# Designing a nanobody against a Variovorax integrase

The target is an integrase from an unclassified Variovorax, possibly a single domain of it.

Target sequence: MDTLQARGNAPQAHDSVAVWFEPLLSERLSQAGFGTLKQLVRRINDAGMTWWYPVRGIGVRRAERVVQWLHEQQESTGMEVNLQSPRAQGRRHAP

Starting nanobody, numbered sequentially along the chain: EVQLVESGGGLVQAGGSLRLSCVASGITLGDGFMAWYRQPPGNERDWVATILGEIKMYADSVKGRFTVSRDNAKNTLYLQMNSLEPEDTATYYCWDARNDIWGQGTLVTVSS

Computed backbone of the complex, before any changes:
């Protein structure tokens, strides 16, 4: 019963960051314009390794933990975290 | 004095393999963000691969051919490059996000 409830409460793309992150972090993410998990993943995928720079008061270590957590939740949210740099898009080499 | 020093570049024929090393000194590498970039002649620096703990991510152009890894006992980041193509010709740089430092680069030339 608790196992089924826990699976029903898995993170979803439209969830507020306030549901899943510590209050201070979620407030700073929201203030930077990344108030949902979907918005946050979109920012990370757009900006790459420097995605967190506009988020006041967080540093690289917290940014690492956010990426790790989102990667772990990829199956439930349906969103892939991809740390490509916006300036360094390589050519596609699909066979 | 905190440094990253790349090595292992050189001239290789298409289809060949190279392993690049990035040795850190003055810091101990942990499980944080590190990345490989490359700058082809006359072009901008392009992202190649990122490692964060157990997470490894690759540019589409190198997926399936390149593998990033880290050996904390040797304080070294690696890039294994297989099935090299002339388009892989570039100077390869490593970057450590926690300290915001870059290495000096190592040149890889892939000939036909």

All complexes described here are computer models, and the binding outcomes are predicted from them rather than measured.

## 1. A35Y/T50S

How does the starting binder respond to A35Y in CDR1 together with T50S in CDR2?

Prediction: Predicted affinity is far lower. Originally, binder Ala35 grazes target Met49, while binder Thr50 rests against Met49 and Leu83. The mutant has no reliable modelled placement, and the two mutations' effects cannot be separated.

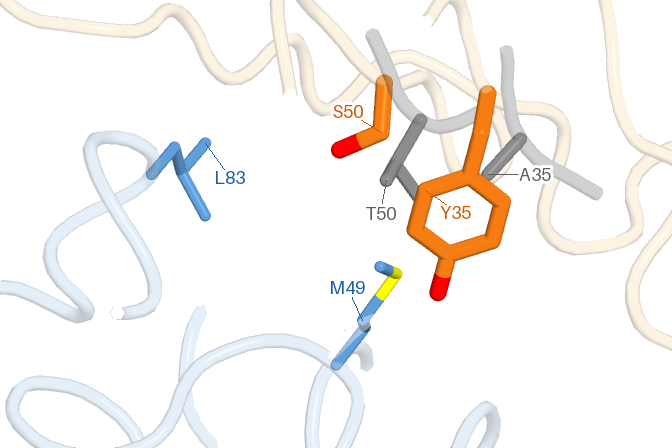
A35Y/T50S near target Met49 and Leu83, with old side chains gray, new ones orange and target residues blue. Dashes in these pictures mark polar contacts in a single prediction; the discussion ignores those that don't recur across predictions.

## 2. A97Y

What happens with A97Y alone, in CDR3?

Prediction: The mutant has lower predicted affinity, so the starting design remains the running best. Binder Ala97 only brushes target Met49 and Val60. With tyrosine, the binding arrangement is uncertain, leaving no contacts to explain the loss.

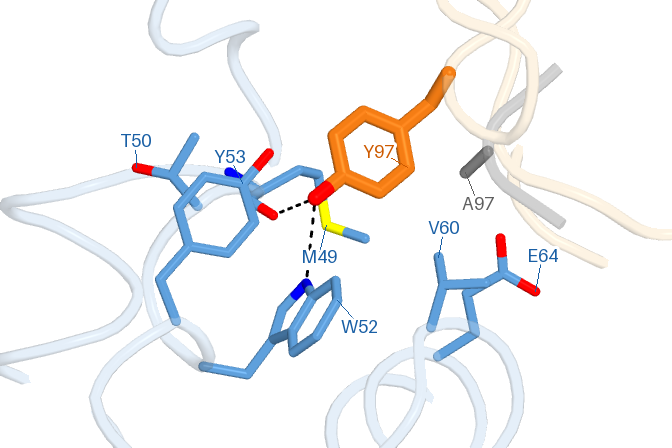
A97Y near target Met49, Trp52 and Val60.

## 3. F33T/M57S

What follows when F33T/M57S puts small polar residues into CDR1 and CDR2?

Prediction: Predicted affinity is higher, and this mutant becomes the running best. Binder Phe33 lies against target Met49, Glu64, Val67 and Leu83. Thr33 keeps the Met49 contact and a backbone hydrogen bond to Glu64, and adds a side-chain bond to that glutamate. Binder Ser57, like the methionine, touches target Asn82 and Leu83, but also bonds to the Leu83 backbone.

The binder shifts, bringing its Ala35 and Tyr37 against target Met49 and moving its Trp47 from target Leu83 to Ser85. The new hydrogen bonds plausibly help, though neither mutation is isolated here.

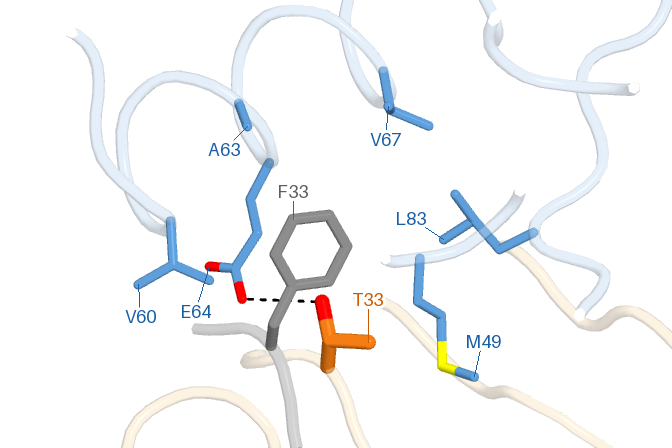
F33T near target Met49, Glu64, Val67 and Leu83.

## 4. R98K

Does the choice of positive side chain matter when R98K alters CDR3?

Prediction: Yes, lysine gives lower predicted affinity. Binder Arg98 lies along target Val60, Arg61 and Glu64, forming a salt bridge with Glu64. Lys98 loses the packing and the bridge but remains near the positive Arg61. Arginine's longer reach and flat guanidinium group probably matter beyond its charge.

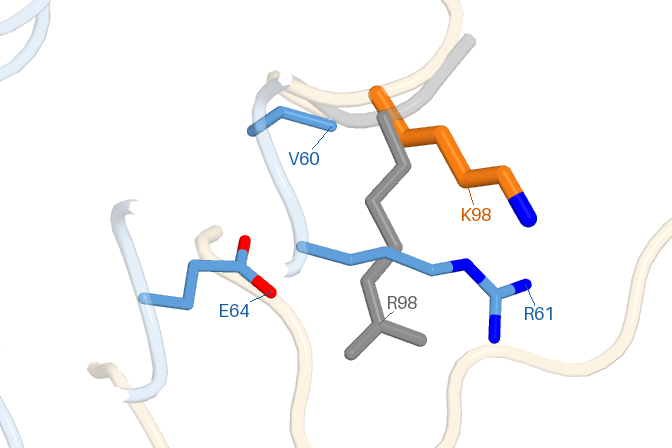
R98K near target Val60, Arg61 and Glu64.

## 5. T50D/R98I

How does T50D/R98I fare, adding an acid to CDR2 and removing a charge from CDR3?

Prediction: Predicted affinity is far lower, and no dependable complex emerges. In the running best, binder Thr50 touches target Met49 and Leu83 and hydrogen-bonds to the Leu83 backbone. Aspartate may be costly to bury there, and isoleucine cannot reproduce binder Arg98's salt bridge to target Glu64.

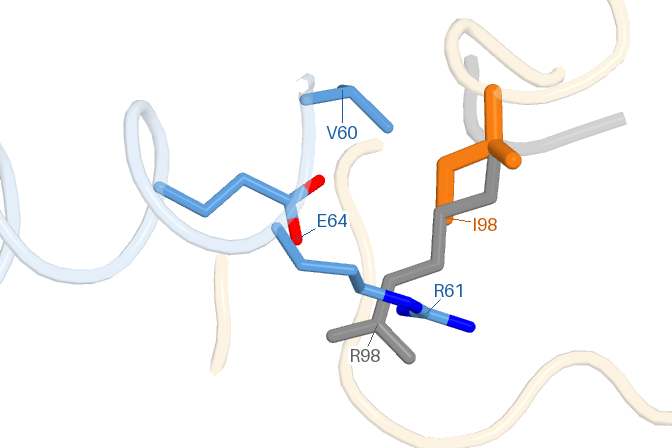
R98I beside target Val60, Arg61 and Glu64.

## 6. A97F

What does A97F do in CDR3?

Prediction: It yields higher predicted affinity and is carried forward. Binder Ala97 has no consistent contact, whereas Phe97 reaches the target's Met49, Thr50, Trp52 and Val60. Covering this largely nonpolar patch probably explains the gain. Binder Tyr37 also trades its contact with target Met49 for a hydrogen bond to Ser85.

The contrast with A97Y could reflect tyrosine's hydroxyl, but that mutant lacks F33T/M57S, so the comparison is imperfect.

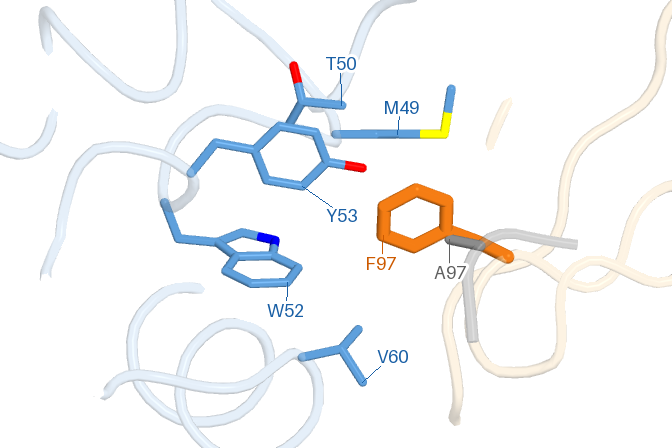
A97F among target Met49, Thr50, Trp52 and Val60.

## 7. T50Y/S57T

What comes of enlarging two CDR2 side chains with T50Y/S57T?

Prediction: The pair gives much lower predicted affinity. Binder Tyr50 retains the bond to the target's Leu83 backbone and adds one to His71, but leaves Met49. Binder Thr57 touches target His71 and loses serine's bond to Leu83. The binder shifts, and its Thr33 also leaves target Met49, suggesting that the added bulk fits poorly.

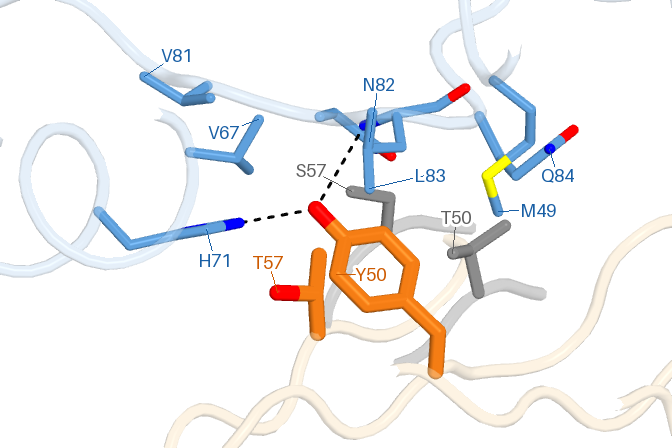
T50Y/S57T near target Met49, His71 and Leu83.

## 8. T33F

What if T33F restores the original CDR1 residue?

Prediction: Predicted affinity is lower, so Thr33 stays. Binder Phe33 keeps the target Met49 contact and adds Leu83 and Pro86, but hydrogen-bonds to Glu64 only through its backbone. Binder Thr50 also loses touch with target Met49. A small hydrogen-bonding side chain appears more useful here than broader packing.

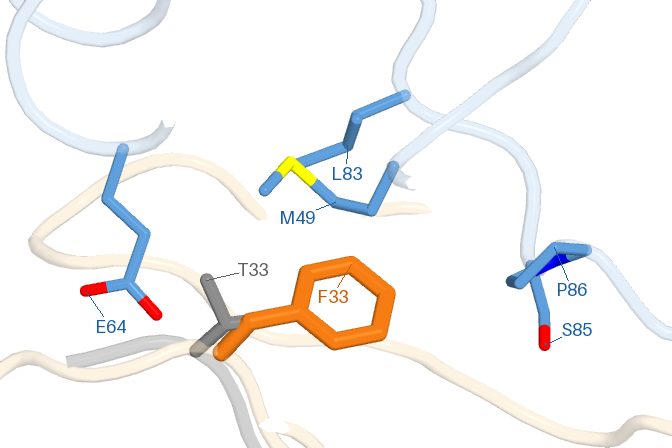
T33F near target Met49, Glu64, Leu83 and Pro86.

## 9. L52D

How does CDR2 respond to the charge introduced by L52D?

Prediction: Far lower predicted affinity results, with no trustworthy placement. Binder Leu52 sits against target Glu64, Val67, Gln68 and Leu83. Aspartate probably sacrifices nonpolar packing and may also repel Glu64.

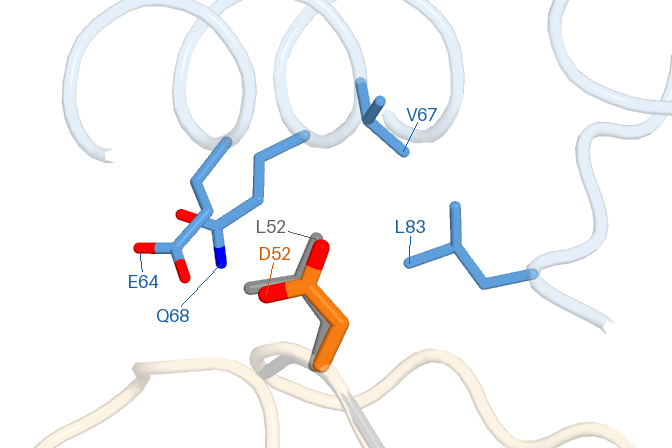
L52D overlaid on the earlier design's pose, near target Glu64, Val67, Gln68 and Leu83.

## 10. L52I/R98K

What is the effect of the conservative pair L52I/R98K, in CDR2 and CDR3?

Prediction: Predicted affinity is much lower, and the model cannot seat the binder reliably. Binder Leu52's packing around target Val67 and binder Arg98's bridge to target Glu64 are both at stake. R98K is already unfavorable alone, so the share due to isoleucine's different branching is unknown.

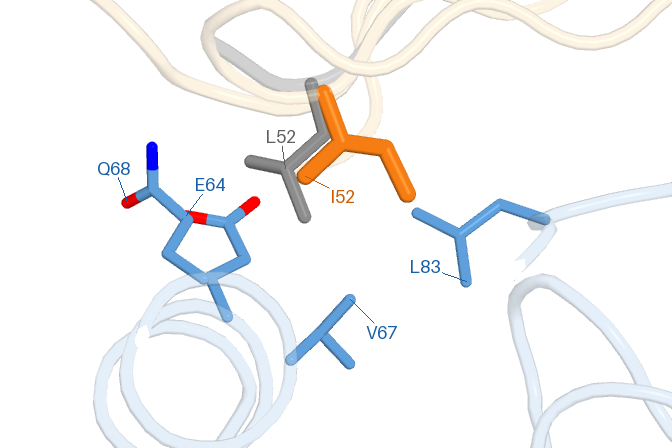
L52I overlaid on the earlier design's pose, beside target Glu64, Val67, Gln68 and Leu83.

## 11. L52P

How does L52P, placing a rigid ring in CDR2, compare with the running best?

Prediction: Proline leaves predicted affinity far lower and the complex poorly defined. It may fall short of target Val67 and Leu83, which leucine reaches, or distort the loop. Leucine's shape seems to matter as well as its nonpolar character.

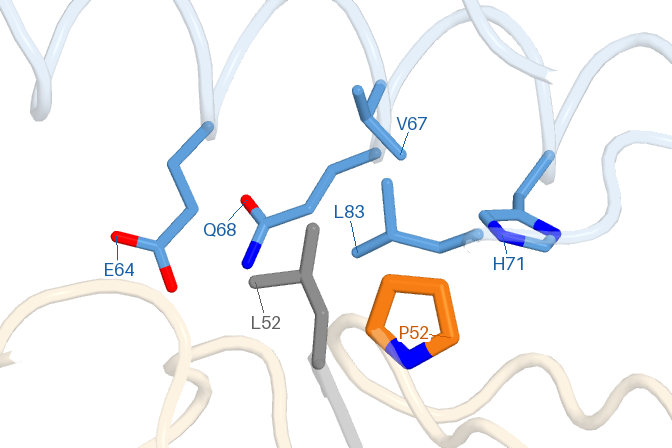
L52P near target Glu64, Val67, Gln68 and Leu83.

## 12. I55L/K56I

What happens when I55L/K56I changes neighboring CDR2 residues?

Prediction: Predicted affinity is higher, and both mutations join the running best. Binder Ile55 touches target Val67 and His71, while Leu55 meets His71, Val81 and Leu83. Binder position 56 makes no lasting contact as either lysine or isoleucine. Repacking may contribute, but an indirect effect of K56I cannot be excluded.

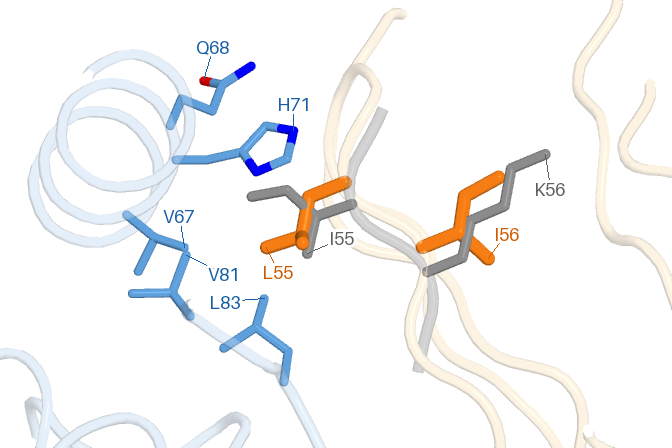
I55L/K56I near target Val67, His71, Val81 and Leu83.

## 13. T50L/F97H

What follows from T50L/F97H, which makes CDR2 less polar and CDR3 more so?

Prediction: This mutant's predicted affinity is far lower. Binder Leu50 still touches target Met49 and Leu83 but lacks threonine's bond to the Leu83 backbone. Binder His97 keeps target Val60 while losing the target's Met49, Thr50 and Trp52. Binder Leu52 and Leu55 also part from target Leu83. Either mutation could be responsible.

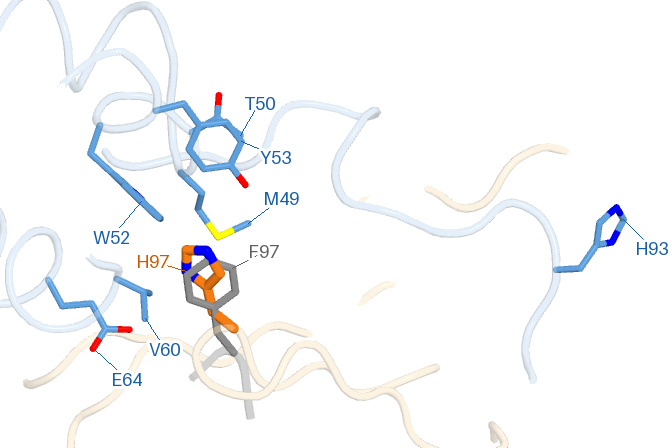
F97H near target Met49, Thr50, Trp52 and Val60.

## 14. F97S/R98L

How does the double CDR3 mutant F97S/R98L fare?

Prediction: Its predicted affinity is lower. Binder Ser97 merely skims target Val60 and Glu64, giving up phenylalanine's packing around Trp52. Binder Leu98 touches target Arg61 but loses arginine's bridge to Glu64. Any relief from charge repulsion apparently fails to offset these losses.

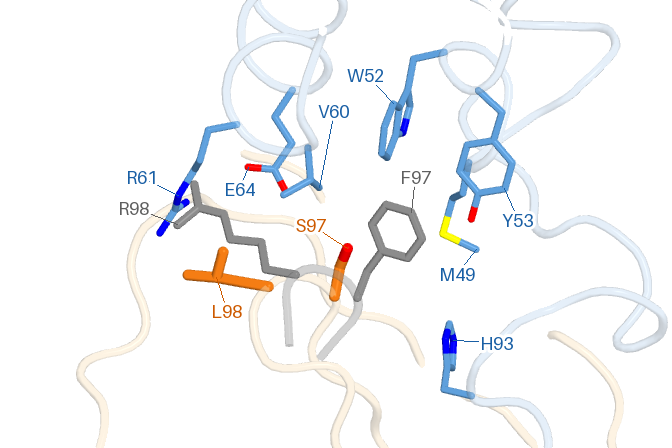
F97S/R98L near target Trp52, Val60, Arg61 and Glu64.

## 15. E54K

What does reversing a CDR2 charge with E54K do?

Prediction: Predicted affinity is higher, and Lys54 enters the running best. Both glutamate and lysine only graze target His71, and binder Trp102 loses its contact with target His93. The contacts do not explain the gain, although longer-range electrostatics might.

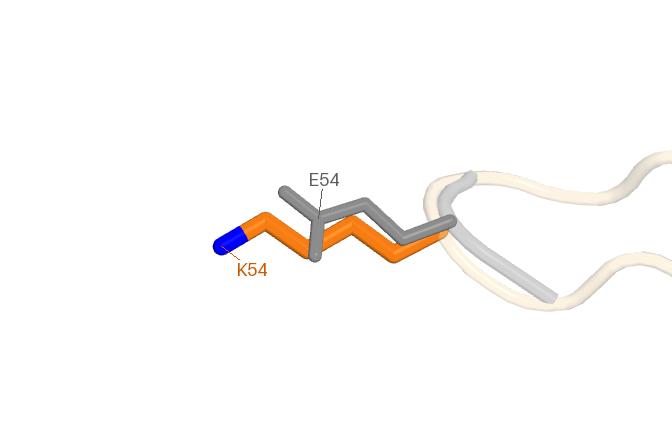
E54K, with no target residue close enough to be drawn.

## 16. G53R

What if G53R adds a positive charge next door in CDR2?

Prediction: The result is lower predicted affinity. Binder Gly53 scarcely reaches target Gln68, whereas Arg53 rests against it. Binder Trp102 regains target His93, while binder Tyr37 loses its packing against target Ser85. The loop may depend on glycine's backbone freedom, but the contacts leave the cause open.

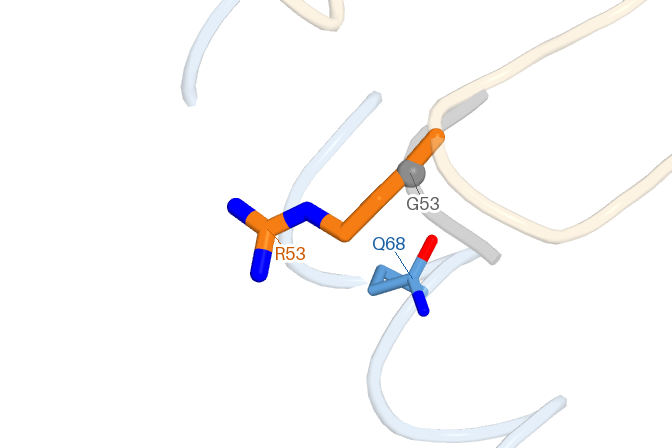
G53R beside target Gln68.

## 17. G32P/T50I

How does G32P in CDR1 combine with T50I in CDR2?

Prediction: Together they make predicted affinity far lower. Binder Pro32, like glycine, hardly meets target Glu64. Binder Ile50 keeps target Met49 and Leu83 but loses the hydrogen bond to the Leu83 backbone. The binder shifts, taking its Thr33, Ala35 and Tyr37 off target Met49. The missing hydroxyl, a stiffer CDR1 or both may be the cause.

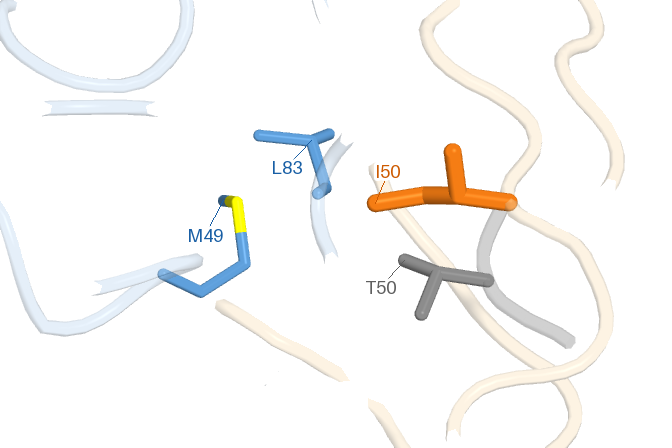
T50I beside target Met49 and Leu83.

## 18. F97M

What happens when F97M swaps the CDR3 ring for a flexible nonpolar chain?

Prediction: Predicted affinity is lower, so Phe97 stays. Binder Met97 retains target Met49, Trp52 and Val60 but loses target Thr50. A rigid, flat ring probably covers this patch better.

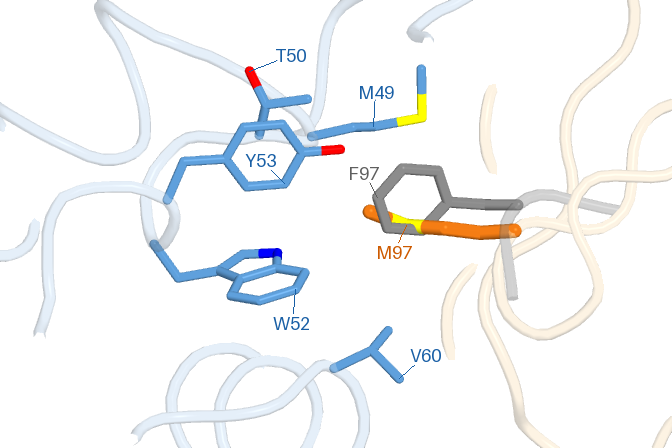
F97M near target Met49, Thr50, Trp52 and Val60.

## What the target wants from a binder

The best design overall carries F33T/E54K/I55L/K56I/M57S/A97F. Its interface is confidently modelled, and its predicted affinity is far higher than the starting nanobody's.

Final sequence: EVQLVESGGGLVQAGGSLRLSCVASGITLGDGTMAWYRQPPGNERDWVATILGKLISYADSVKGRFTVSRDNAKNTLYLQMNSLEPEDTATYYCWDFRNDIWGQGTLVTVSS

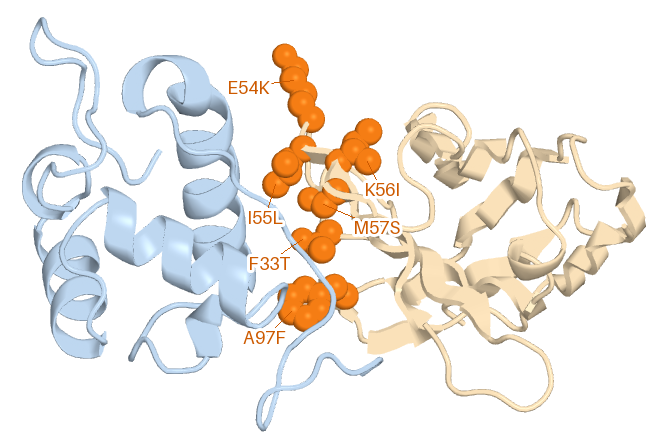
The final complex, with the target pale blue, the binder pale orange and side chains that differ from the start as orange spheres.

The predictions favor nonpolar packing around target Met49 and Leu83. Binder Phe97 covers the target's Met49, Trp52 and Val60 patch, while binder Leu52 fits against target Val67 and Leu83. The binder's Ala35, Tyr37 and Trp95 also surround target Met49, and its Trp47 meets target Gln84 and Ser85.

They also favor small hydroxyl side chains: binder Thr33 bonds to target Glu64, and binder Thr50 and Ser57 bond to the target's Leu83 backbone. Binder Arg98 supplies the salt bridge to target Glu64. The binder's Lys54 and Leu55/Ile56 pair are preferred for less certain reasons.

On the binder, the predictions argue against replacing Leu52 or Arg98, even with similar residues, and against phenylalanine at 33, arginine at 53, and polar or flexible side chains at 97. Binder Thr50 is also best kept: every mutant replacing it has far lower predicted affinity, although each carries a second mutation.